# Side-chain changes in a nanobody designed against PTS cellobiose transporter subunit IIA

Target, PTS cellobiose transporter subunit IIA (possibly one domain of it): MNYQDKILKVIIHAGNAKSHIYEALHCAKKGDFKKCDEYMESANEEILEAQKIQTSLINKDAEGKNVEISMLLIHSQDHLMTCLSERNLVKEIIDLRKELKLNK

Starting nanobody (VHH): EVQLVESGGGLVQPGRSLTLSCAASGFTVGNNFMTWYRQAPGKQRELVAFIDRSQHLYADSVKGRFTISRDNAKNSIYLQMNSLRPEDTALYYCAAWVSSKDRPGKIDVYWGQGTQVTVSS

Folding the sequences together gives this model.
């Protein structure tokens, strides 16, 4: 697997995680918190895979095998970072909806 | 079964335009990451363009000349190639990056057989 293919996998895993995050939010809006938690777990699995690849790229640079900065690499980091931010915010929204249901 | 069929290649003069098509079956192009690659004889395969749900990216060598697009109704992606140069001569492939149904957290890559583009005076 060449360097570009690794970067593409980061983008793809981040995109899959975003999809799961918004499915979880949809479930939470409908009060289906069991499916909501399942989707959030799936999102976290995708994020973990993206982070493993990112760590592999960082370790390669530390070994003196320079990792070339490219627009594709920058794009991959954009996807991963926005995904993490969205996960954290959606988690707070889910927690709020769970609290509201308990106070009914 | 996932299948990708490229078409639209041919012989063209420098400065002319050509549109490649990639028709997909077995998955929905709108929900997946799609790419165009090319391989010239004796060279490594290189990424030309990719499309995801929100962004398009291009190799520096084709930026401003090539445009990737998607038609969800036809379940197809396209590569519009303008201002063609002899160095664009290559076998062009589309590829699909699909979440594995059998291996959670893994991505399967599917390739078409390619369509030849030849740019010659």
């Amino acid at each position: 697997m060449n360097y570009q293919d690794k970067i593409l996998k980061v983008i793809i895993h981040a995109g899959n995680a975003k999809s799961h995050i918004y499915e979880a939010l949809h479930c939470a809006k409908k009060g289906d918190f069991k499916k909501c938690d399942e989707y959030m777990e799936s999102a976290n699995e995708e994020i973990l895979e993206a982070q493993k690849i990112q760590t592999s790229l960082i370790n390669k640079d530390a070994e003196g095998k320079n990792v070339e900065i490219s627009m594709l690499l920058i794009h991959s980091q954009d996807h991963l970072m926005t995904c993490l931010s969205e996960r954290n915010l959606v988690k707070e929204i889910i927690d709020l909806r769970k609290e509201l249901k308990l106070n009914k | 079964e996932v299948q990708l069929v490229e078409s639209g290649g041919g012989l063209v003069q420098p400065g002319r335009s050509l549109t490649l098509s990639c028709a997909a079956s077995g998955f929905t192009v709108g929900n997946n990451f799609m790419t165009w690659y090319r391989q010239a004889p004796g060279k490594q395969r290189e990424l030309v363009a990719f499309i995801d749900r929100s962004q398009h990216l291009y190799a520096d060598s084709v930026k401003g000349r090539f445009t990737i697009s998607r038609d969800n109704a036809k379940n197809s992606i396209y590569l519009q190639m303008n201002s063609l140069r002899p160095e664009d001569t290559a076998l062009y492939y589309c590829a699909a990056w699909v979440s594995s149904k059998d291996r959670p957290g893994k991505i399967d890559v599917y390739w078409g057989q390619g369509t030849q583009v030849t740019v010659s005076s």

The site lay on target helices. It included the aliphatic residues Leu8, Ile11, Ile12 and Leu72, the small Gly15, the polar Gln4, Asn16, His13, His75 and His79, and the charged Asp5, Lys9, Glu45, Glu46 and Glu49. Numbering is sequential along each chain and does not follow an antibody scheme.

All structures and outcomes below are model-based predictions, untested by experiment. At each step, a script mutated the incumbent, the best binder design up to that point. The first incumbent was the starting nanobody, which the model could not place reliably on the target.

## The three binding loops

In step 1, Ser99→Asn in CDR3 was predicted to be tolerated, without advantage, and was not retained. The mutation exchanged a small hydroxyl side chain for a somewhat larger amide, and the binding geometry remained uncertain.

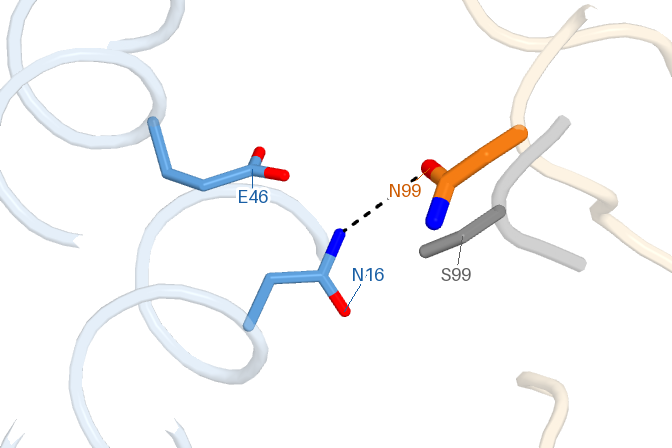
Binder Ser99→Asn, with the old side chain in gray, the new one in orange and target Asn16 and Glu46 in blue. Each close-up shows one of several predicted models, with close polar atoms joined by dashes; the description keeps to bonds found in a majority of the models.

In step 2, Thr35→Lys in CDR1 was disfavored by the calculation. A long cationic side chain may have fitted poorly in the space of a short, branched one, but neither design had a dependable placement from which to judge.

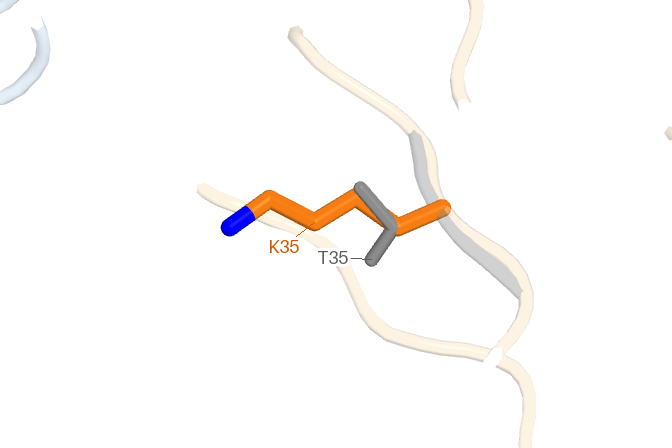
Binder Thr35→Lys, with the old binder superposed on the new pose and no target residue near enough to draw.

Step 3, Ile107→Met in CDR3, underperformed in silico. Methionine preserved hydrophobic character while giving up branching for flexibility. No trustworthy contacts were available to explain the decline.

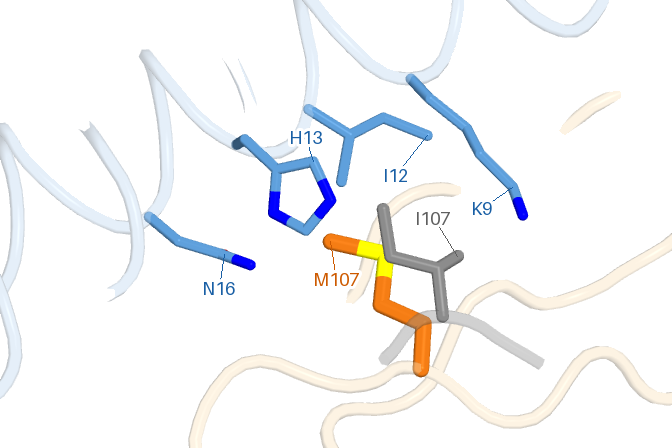
Binder Ile107→Met beside target Lys9, Ile12, His13 and Asn16.

With Phe50→Glu in CDR2, the step 4 variant was predicted to bind worse. Replacing an aromatic ring with a carboxylate removed nonpolar surface, a possible cause, although neither complex was defined well enough to confirm it.

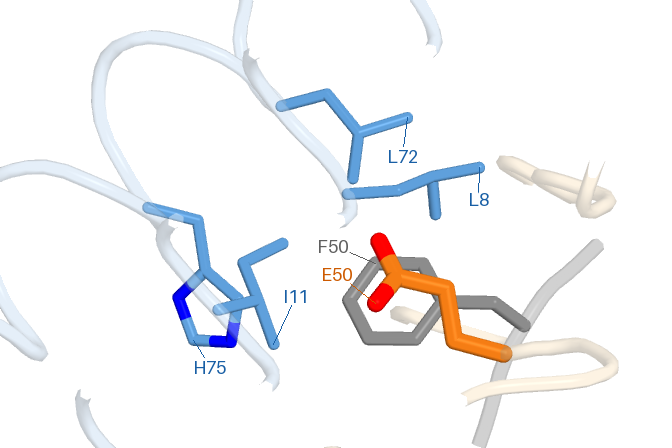
Binder Phe50→Glu with target Leu8, Ile11, Leu72 and His75.

Step 5 combined Ser54→Thr in CDR2 with Ser99→Leu in CDR3 and was predicted to be damaging. Both mutations added nonpolar bulk, but the placement stayed unresolved and their effects could not be separated. The starting design remained the incumbent.

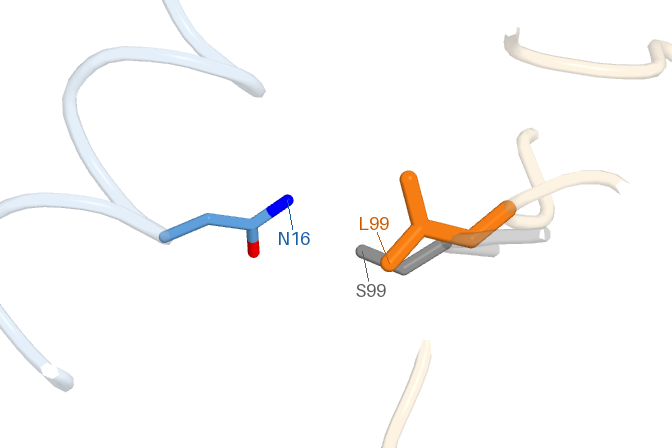
Binder Ser99→Leu near target Asn16.

Step 6 paired Pro104→Lys with Gly105→Leu in CDR3 and was predicted to be advantageous. The nanobody now adopted a well-defined position, in which Lys104 formed a salt bridge with target Glu45 and Leu105 lay against target Glu45, Glu46 and Glu49.

Lysine complements an acidic patch, and leucine can rest on the methylene groups of glutamate side chains. Replacing proline and glycine may also have altered the loop's preferred conformation. Neither mutation could be credited alone, and both were carried forward.

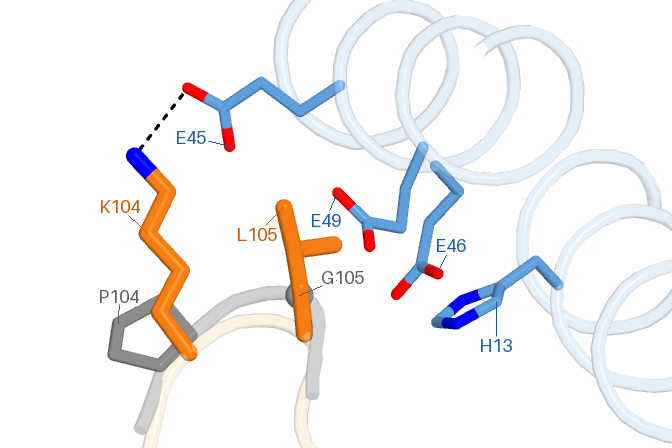
Binder Pro104→Lys and Gly105→Leu with target His13, Glu45, Glu46 and Glu49.

## CDR2 and the neighboring loops

In step 7, Gln55→Asp in CDR2 was favored by the calculation and entered the incumbent. Glutamine had hydrogen-bonded to target His75, whereas aspartate engaged both His75 and His79. A compact carboxylate can accept hydrogen bonds from neighboring imidazole rings, which plausibly made it a better fit than the longer amide in this background.

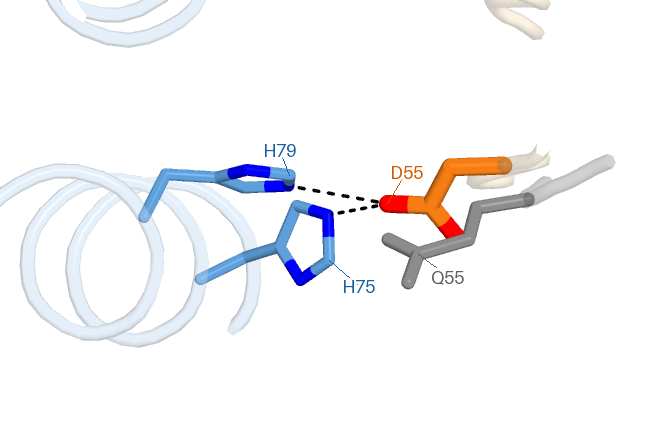
Binder Gln55→Asp with target His75 and His79.

Step 8 introduced Phe33→Lys in CDR1 and Phe50→Lys in CDR2, and was predicted to be severely damaging. In the incumbent, Phe33 rested on target Ile12, and Phe50 on target Leu8 and Ile11. The variant could no longer be placed with confidence and was discarded. Burying charged amines against this aliphatic surface would probably carry a high desolvation cost.

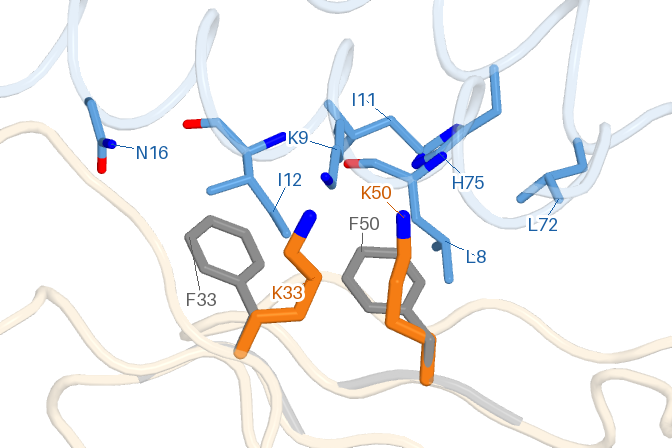
Binder Phe33→Lys and Phe50→Lys, overlaid on the earlier pose, with target residues including Leu8, Ile11 and Ile12.

In step 9, Arg53→Asn in CDR2 was neutral in silico and was not adopted. Arginine had only grazed target Gly15, and asparagine made no persistent contact. The long side chain and its charge apparently contributed little.

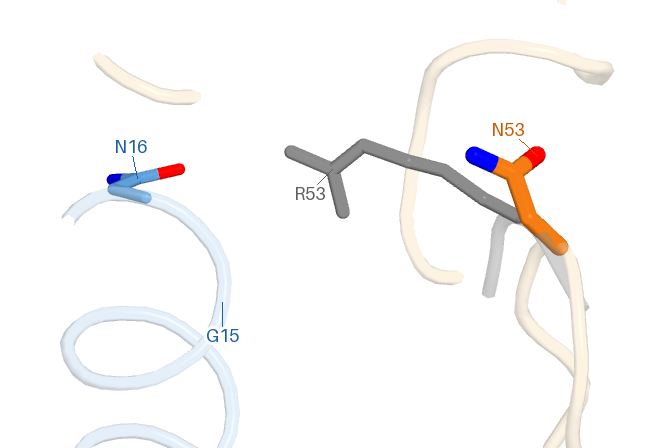
Binder Arg53→Asn near target Gly15 and Asn16.

Step 10, Arg53→His with Leu105→Lys, was predicted to bind about as well as the incumbent, which was kept. His53 lost the marginal contact with target Gly15. Lys105 still lay along target Glu45 and Glu46, though no longer Glu49, and added a salt bridge to Glu45 and a hydrogen bond to target Ser42.

Nearby, binder Arg103 gained salt bridges to target Glu41 and Glu45, while binder Lys104 lost its own to Glu45. The acidic patch seemed to accept alternative charge pairings without net benefit.

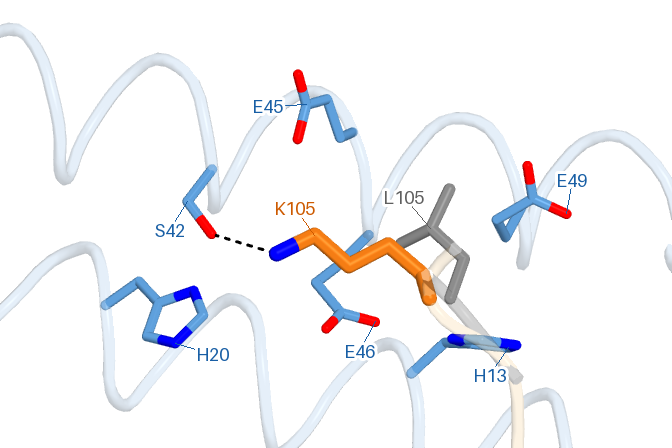
Binder Leu105→Lys with target residues including Ser42, Glu45, Glu46 and Glu49.

In step 11, Asp55→Glu with Ser99→Gln underperformed in silico and was dropped. Glu55 kept the hydrogen bonds to target His75 and His79 and added packing against them, while Gln99, like serine, hydrogen-bonded to target Asn16. The contacts therefore did not explain the result, although ordering longer side chains may have carried a cost.

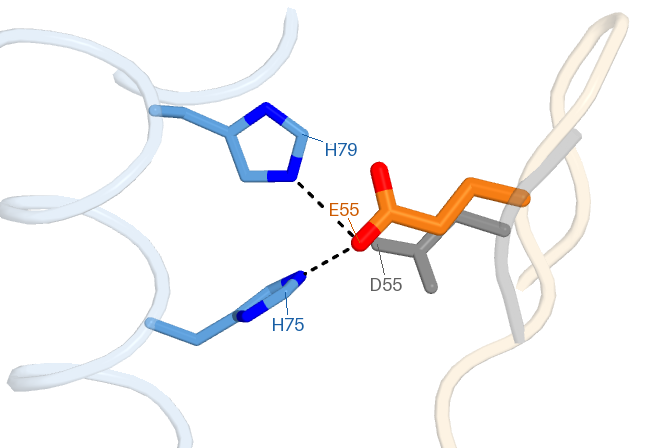
Binder Asp55→Glu beside target His75 and His79.

## The helical face around target Leu8 and Ile12

After Trp97→His and Ile107→Glu in CDR3, the step 12 variant was much less likely to bind, by the model. Trp97 had covered target Asp5, Leu8, Lys9 and Ile12, and Ile107 had fitted against target Lys9, Ile12 and His13. With a smaller, more polar ring and a carboxylate in their places, no reliable binding geometry remained. Loss of hydrophobic cover around target Ile12 was a likely cause, and the pair was rejected.

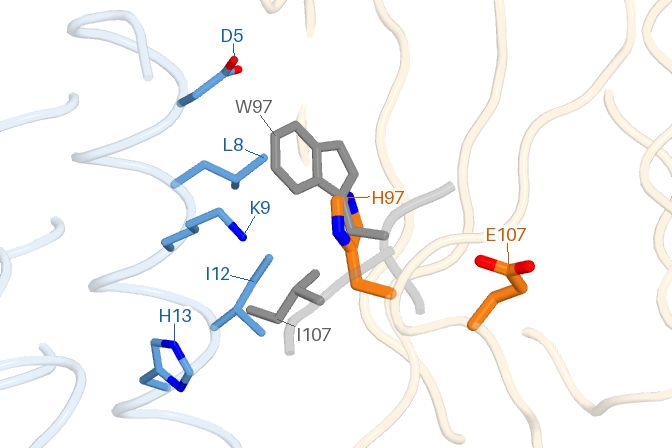
Binder Trp97→His and Ile107→Glu with target Asp5, Leu8, Lys9, Ile12 and His13.

Step 13, Phe50→Gly with Ile107→Tyr, was strongly disfavored by the calculation. Glycine removed the ring that had met target Leu8 and Ile11, and tyrosine put a bulky phenol where isoleucine had met target Lys9, Ile12 and His13. The placement again became uncertain. A cavity at one position, crowding at the other, or both could have been responsible.

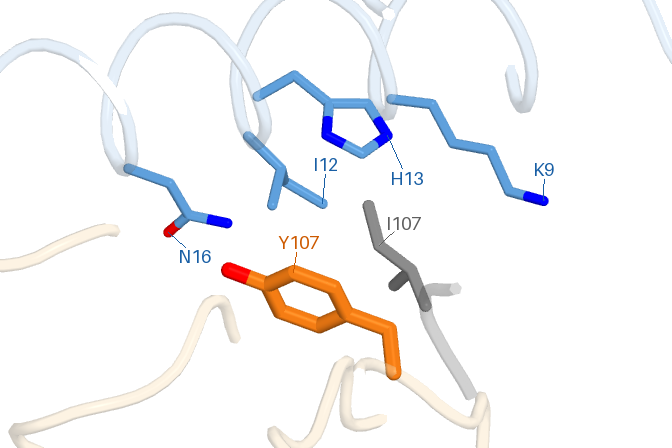
Binder Ile107→Tyr, superposed on the earlier pose, with target Lys9, Ile12, His13 and Asn16.

With Phe33→Trp and Phe50→Gln, the step 14 variant was predicted to bind far worse. The phenylalanine contacts with target Leu8, Ile11 and Ile12 gave way to an ill-defined complex, and the step 7 design remained the incumbent. Every variant lacking Phe50 had fared poorly, suggesting a need for its nonpolar ring, although an oversized Trp33 could also have contributed here.

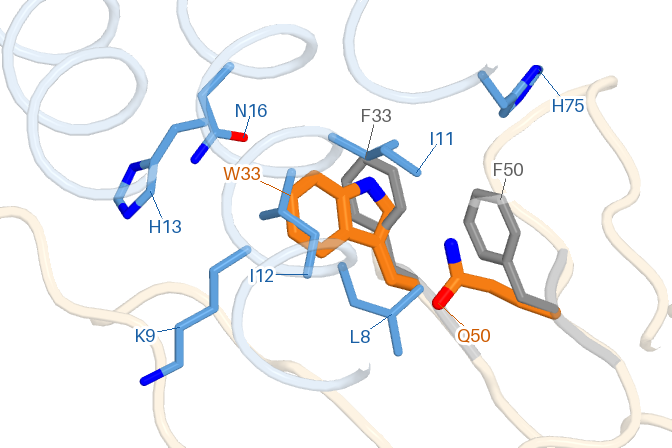
Binder Phe33→Trp and Phe50→Gln, overlaid on the earlier pose, with target residues including Leu8, Ile11 and Ile12.

## The acidic patch and the surface around target Leu72

In step 15, Arg53→Asn with Leu105→Thr was predicted to be tolerated but did not displace the incumbent. Asn53 again had no lasting partner, and Thr105 lay against target Glu45, Glu46 and Glu49 as leucine had. Elsewhere, binder Leu57 lost contact with target Leu72. Position 105 did not appear to require a large hydrophobic side chain.

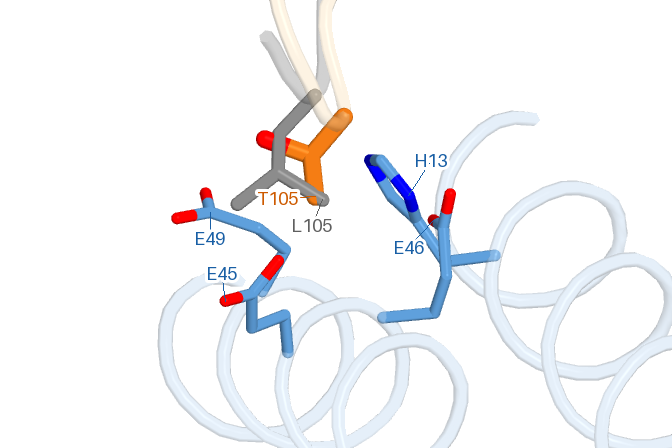
Binder Leu105→Thr with target His13, Glu45, Glu46 and Glu49.

Step 16, Leu57→Trp in CDR2, outperformed the incumbent in silico and was carried forward. Tryptophan contacted the same target residues as leucine, Leu72 and His75, but its broad indole may have covered them more fully.

The surrounding interface also shifted. Binder Phe33 gained contact with target Leu8. Framework Leu47 came to rest against target Gln4, while losing its backbone hydrogen bond to that residue and its contact with target Leu72. Binder Tyr37 lost a hydrogen bond to target Asp5. The benefit may thus have involved a wider repacking.

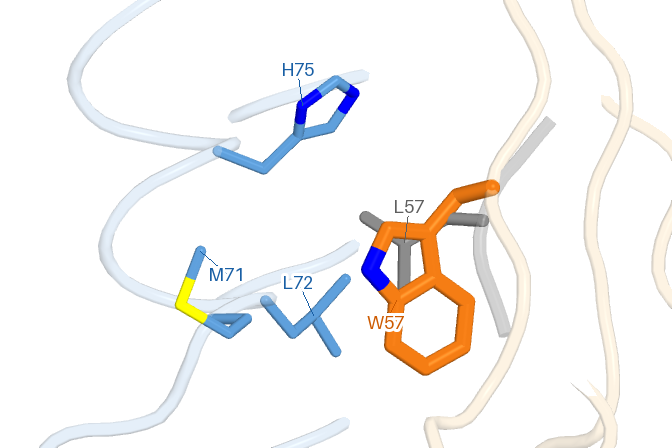
Binder Leu57→Trp with target Met71, Leu72 and His75.

## The region around target Gly15, Asn16 and His79

In step 17, Phe33→Met in CDR1 with Asp52→Phe in CDR2 was predicted to be advantageous, and both mutations were retained. Met33 preserved the contacts that phenylalanine by then made with target Leu8, Ile11 and Ile12. Asp52 had lacked a stable partner, whereas Phe52 lay over target Ile11, Ile12 and Gly15. Binder Ser99 lost its hydrogen bond to target Asn16.

A glycine leaves a shallow hollow on a helix, which an aromatic ring can occupy. This added packing was a plausible source of the gain, but neither mutation was tested alone.

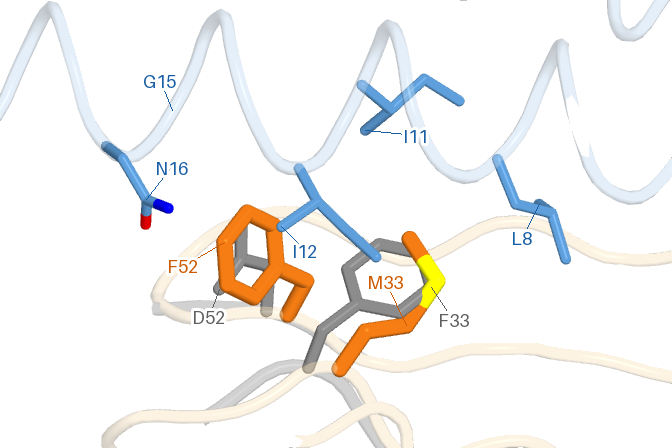
Binder Phe33→Met and Asp52→Phe with target Leu8, Ile11, Ile12, Gly15 and Asn16.

Step 18, Asp55→Gly, left predicted binding about the same and was not adopted. Glycine gave up both hydrogen bonding and packing with target His75 and His79, while binder Arg53 gained contact with target Gly15. The contacts did not readily explain this tolerance. The histidine interactions may have mattered less once the nearby hydrophobic interface had grown.

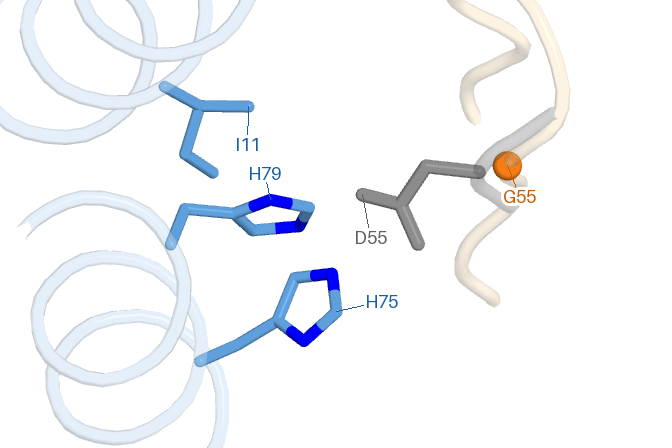
Binder Asp55→Gly with target Ile11, His75 and His79.

In step 19, Ser99→Asn recurred in the new background and was predicted to be neutral, leaving the incumbent unchanged. Serine only brushed target Asn16, whereas asparagine hydrogen-bonded to it. That bond may have done little more than replace interactions with water.

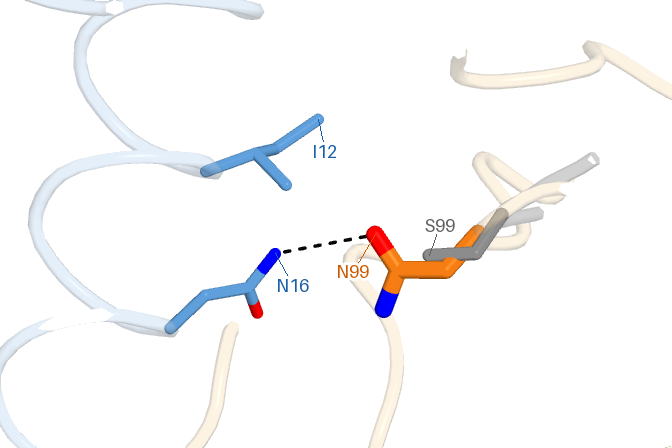
Binder Ser99→Asn with target Ile12 and Asn16.

## The complete interface

The best design came from step 17 and was predicted to bind far better than the starting nanobody, with a confidently modelled interface. It carried Phe33→Met, Asp52→Phe, Gln55→Asp, Leu57→Trp, Pro104→Lys and Gly105→Leu.

Final nanobody: EVQLVESGGGLVQPGRSLTLSCAASGFTVGNNMMTWYRQAPGKQRELVAFIFRSDHWYADSVKGRFTISRDNAKNSIYLQMNSLRPEDTALYYCAAWVSSKDRKLKIDVYWGQGTQVTVSS

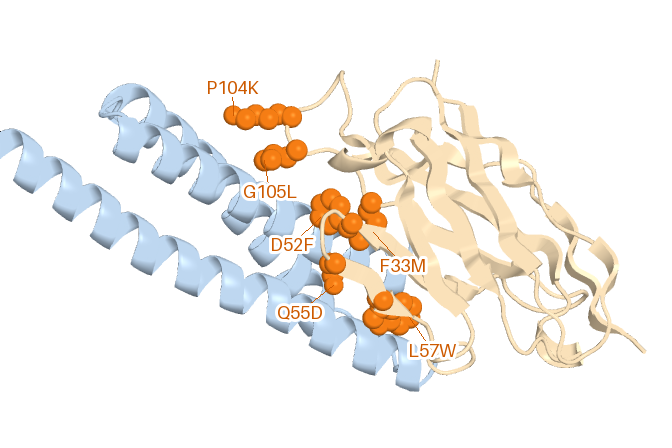
The whole final complex, with the target in pale blue, the binder in pale orange and side chains that differ from the start as orange spheres.

The predictions chiefly favored nonpolar cover of target Leu8, Ile11 and Ile12. The binder supplied it with aromatic side chains at positions 50, 52 and 97, methionine at 33 and branched isoleucine at 107. Framework Leu47 extended this surface toward target Gln4, and a large aromatic residue at 57 was preferred to leucine against target Leu72 and His75.

Requirements at the edges were looser. Binder Lys104 and Leu105 were favored together beside the target's glutamates, although variants with lysine or threonine at 105 did about as well. Aspartate at 55 was preferred to glutamine opposite target His75 and His79, yet was dispensable in the final background. Binder Arg53 ended up hydrogen-bonded to target Asn16 and the Gly15 backbone, but had been replaceable earlier.

The calculations argued most strongly against paired mutations that put charged, polar or very differently sized side chains at binder positions 33, 50, 97 and 107. Extra polar contacts at the periphery did not reliably help. Overall, they favored preserving the hydrophobic center and extending it with well-fitted nonpolar side chains.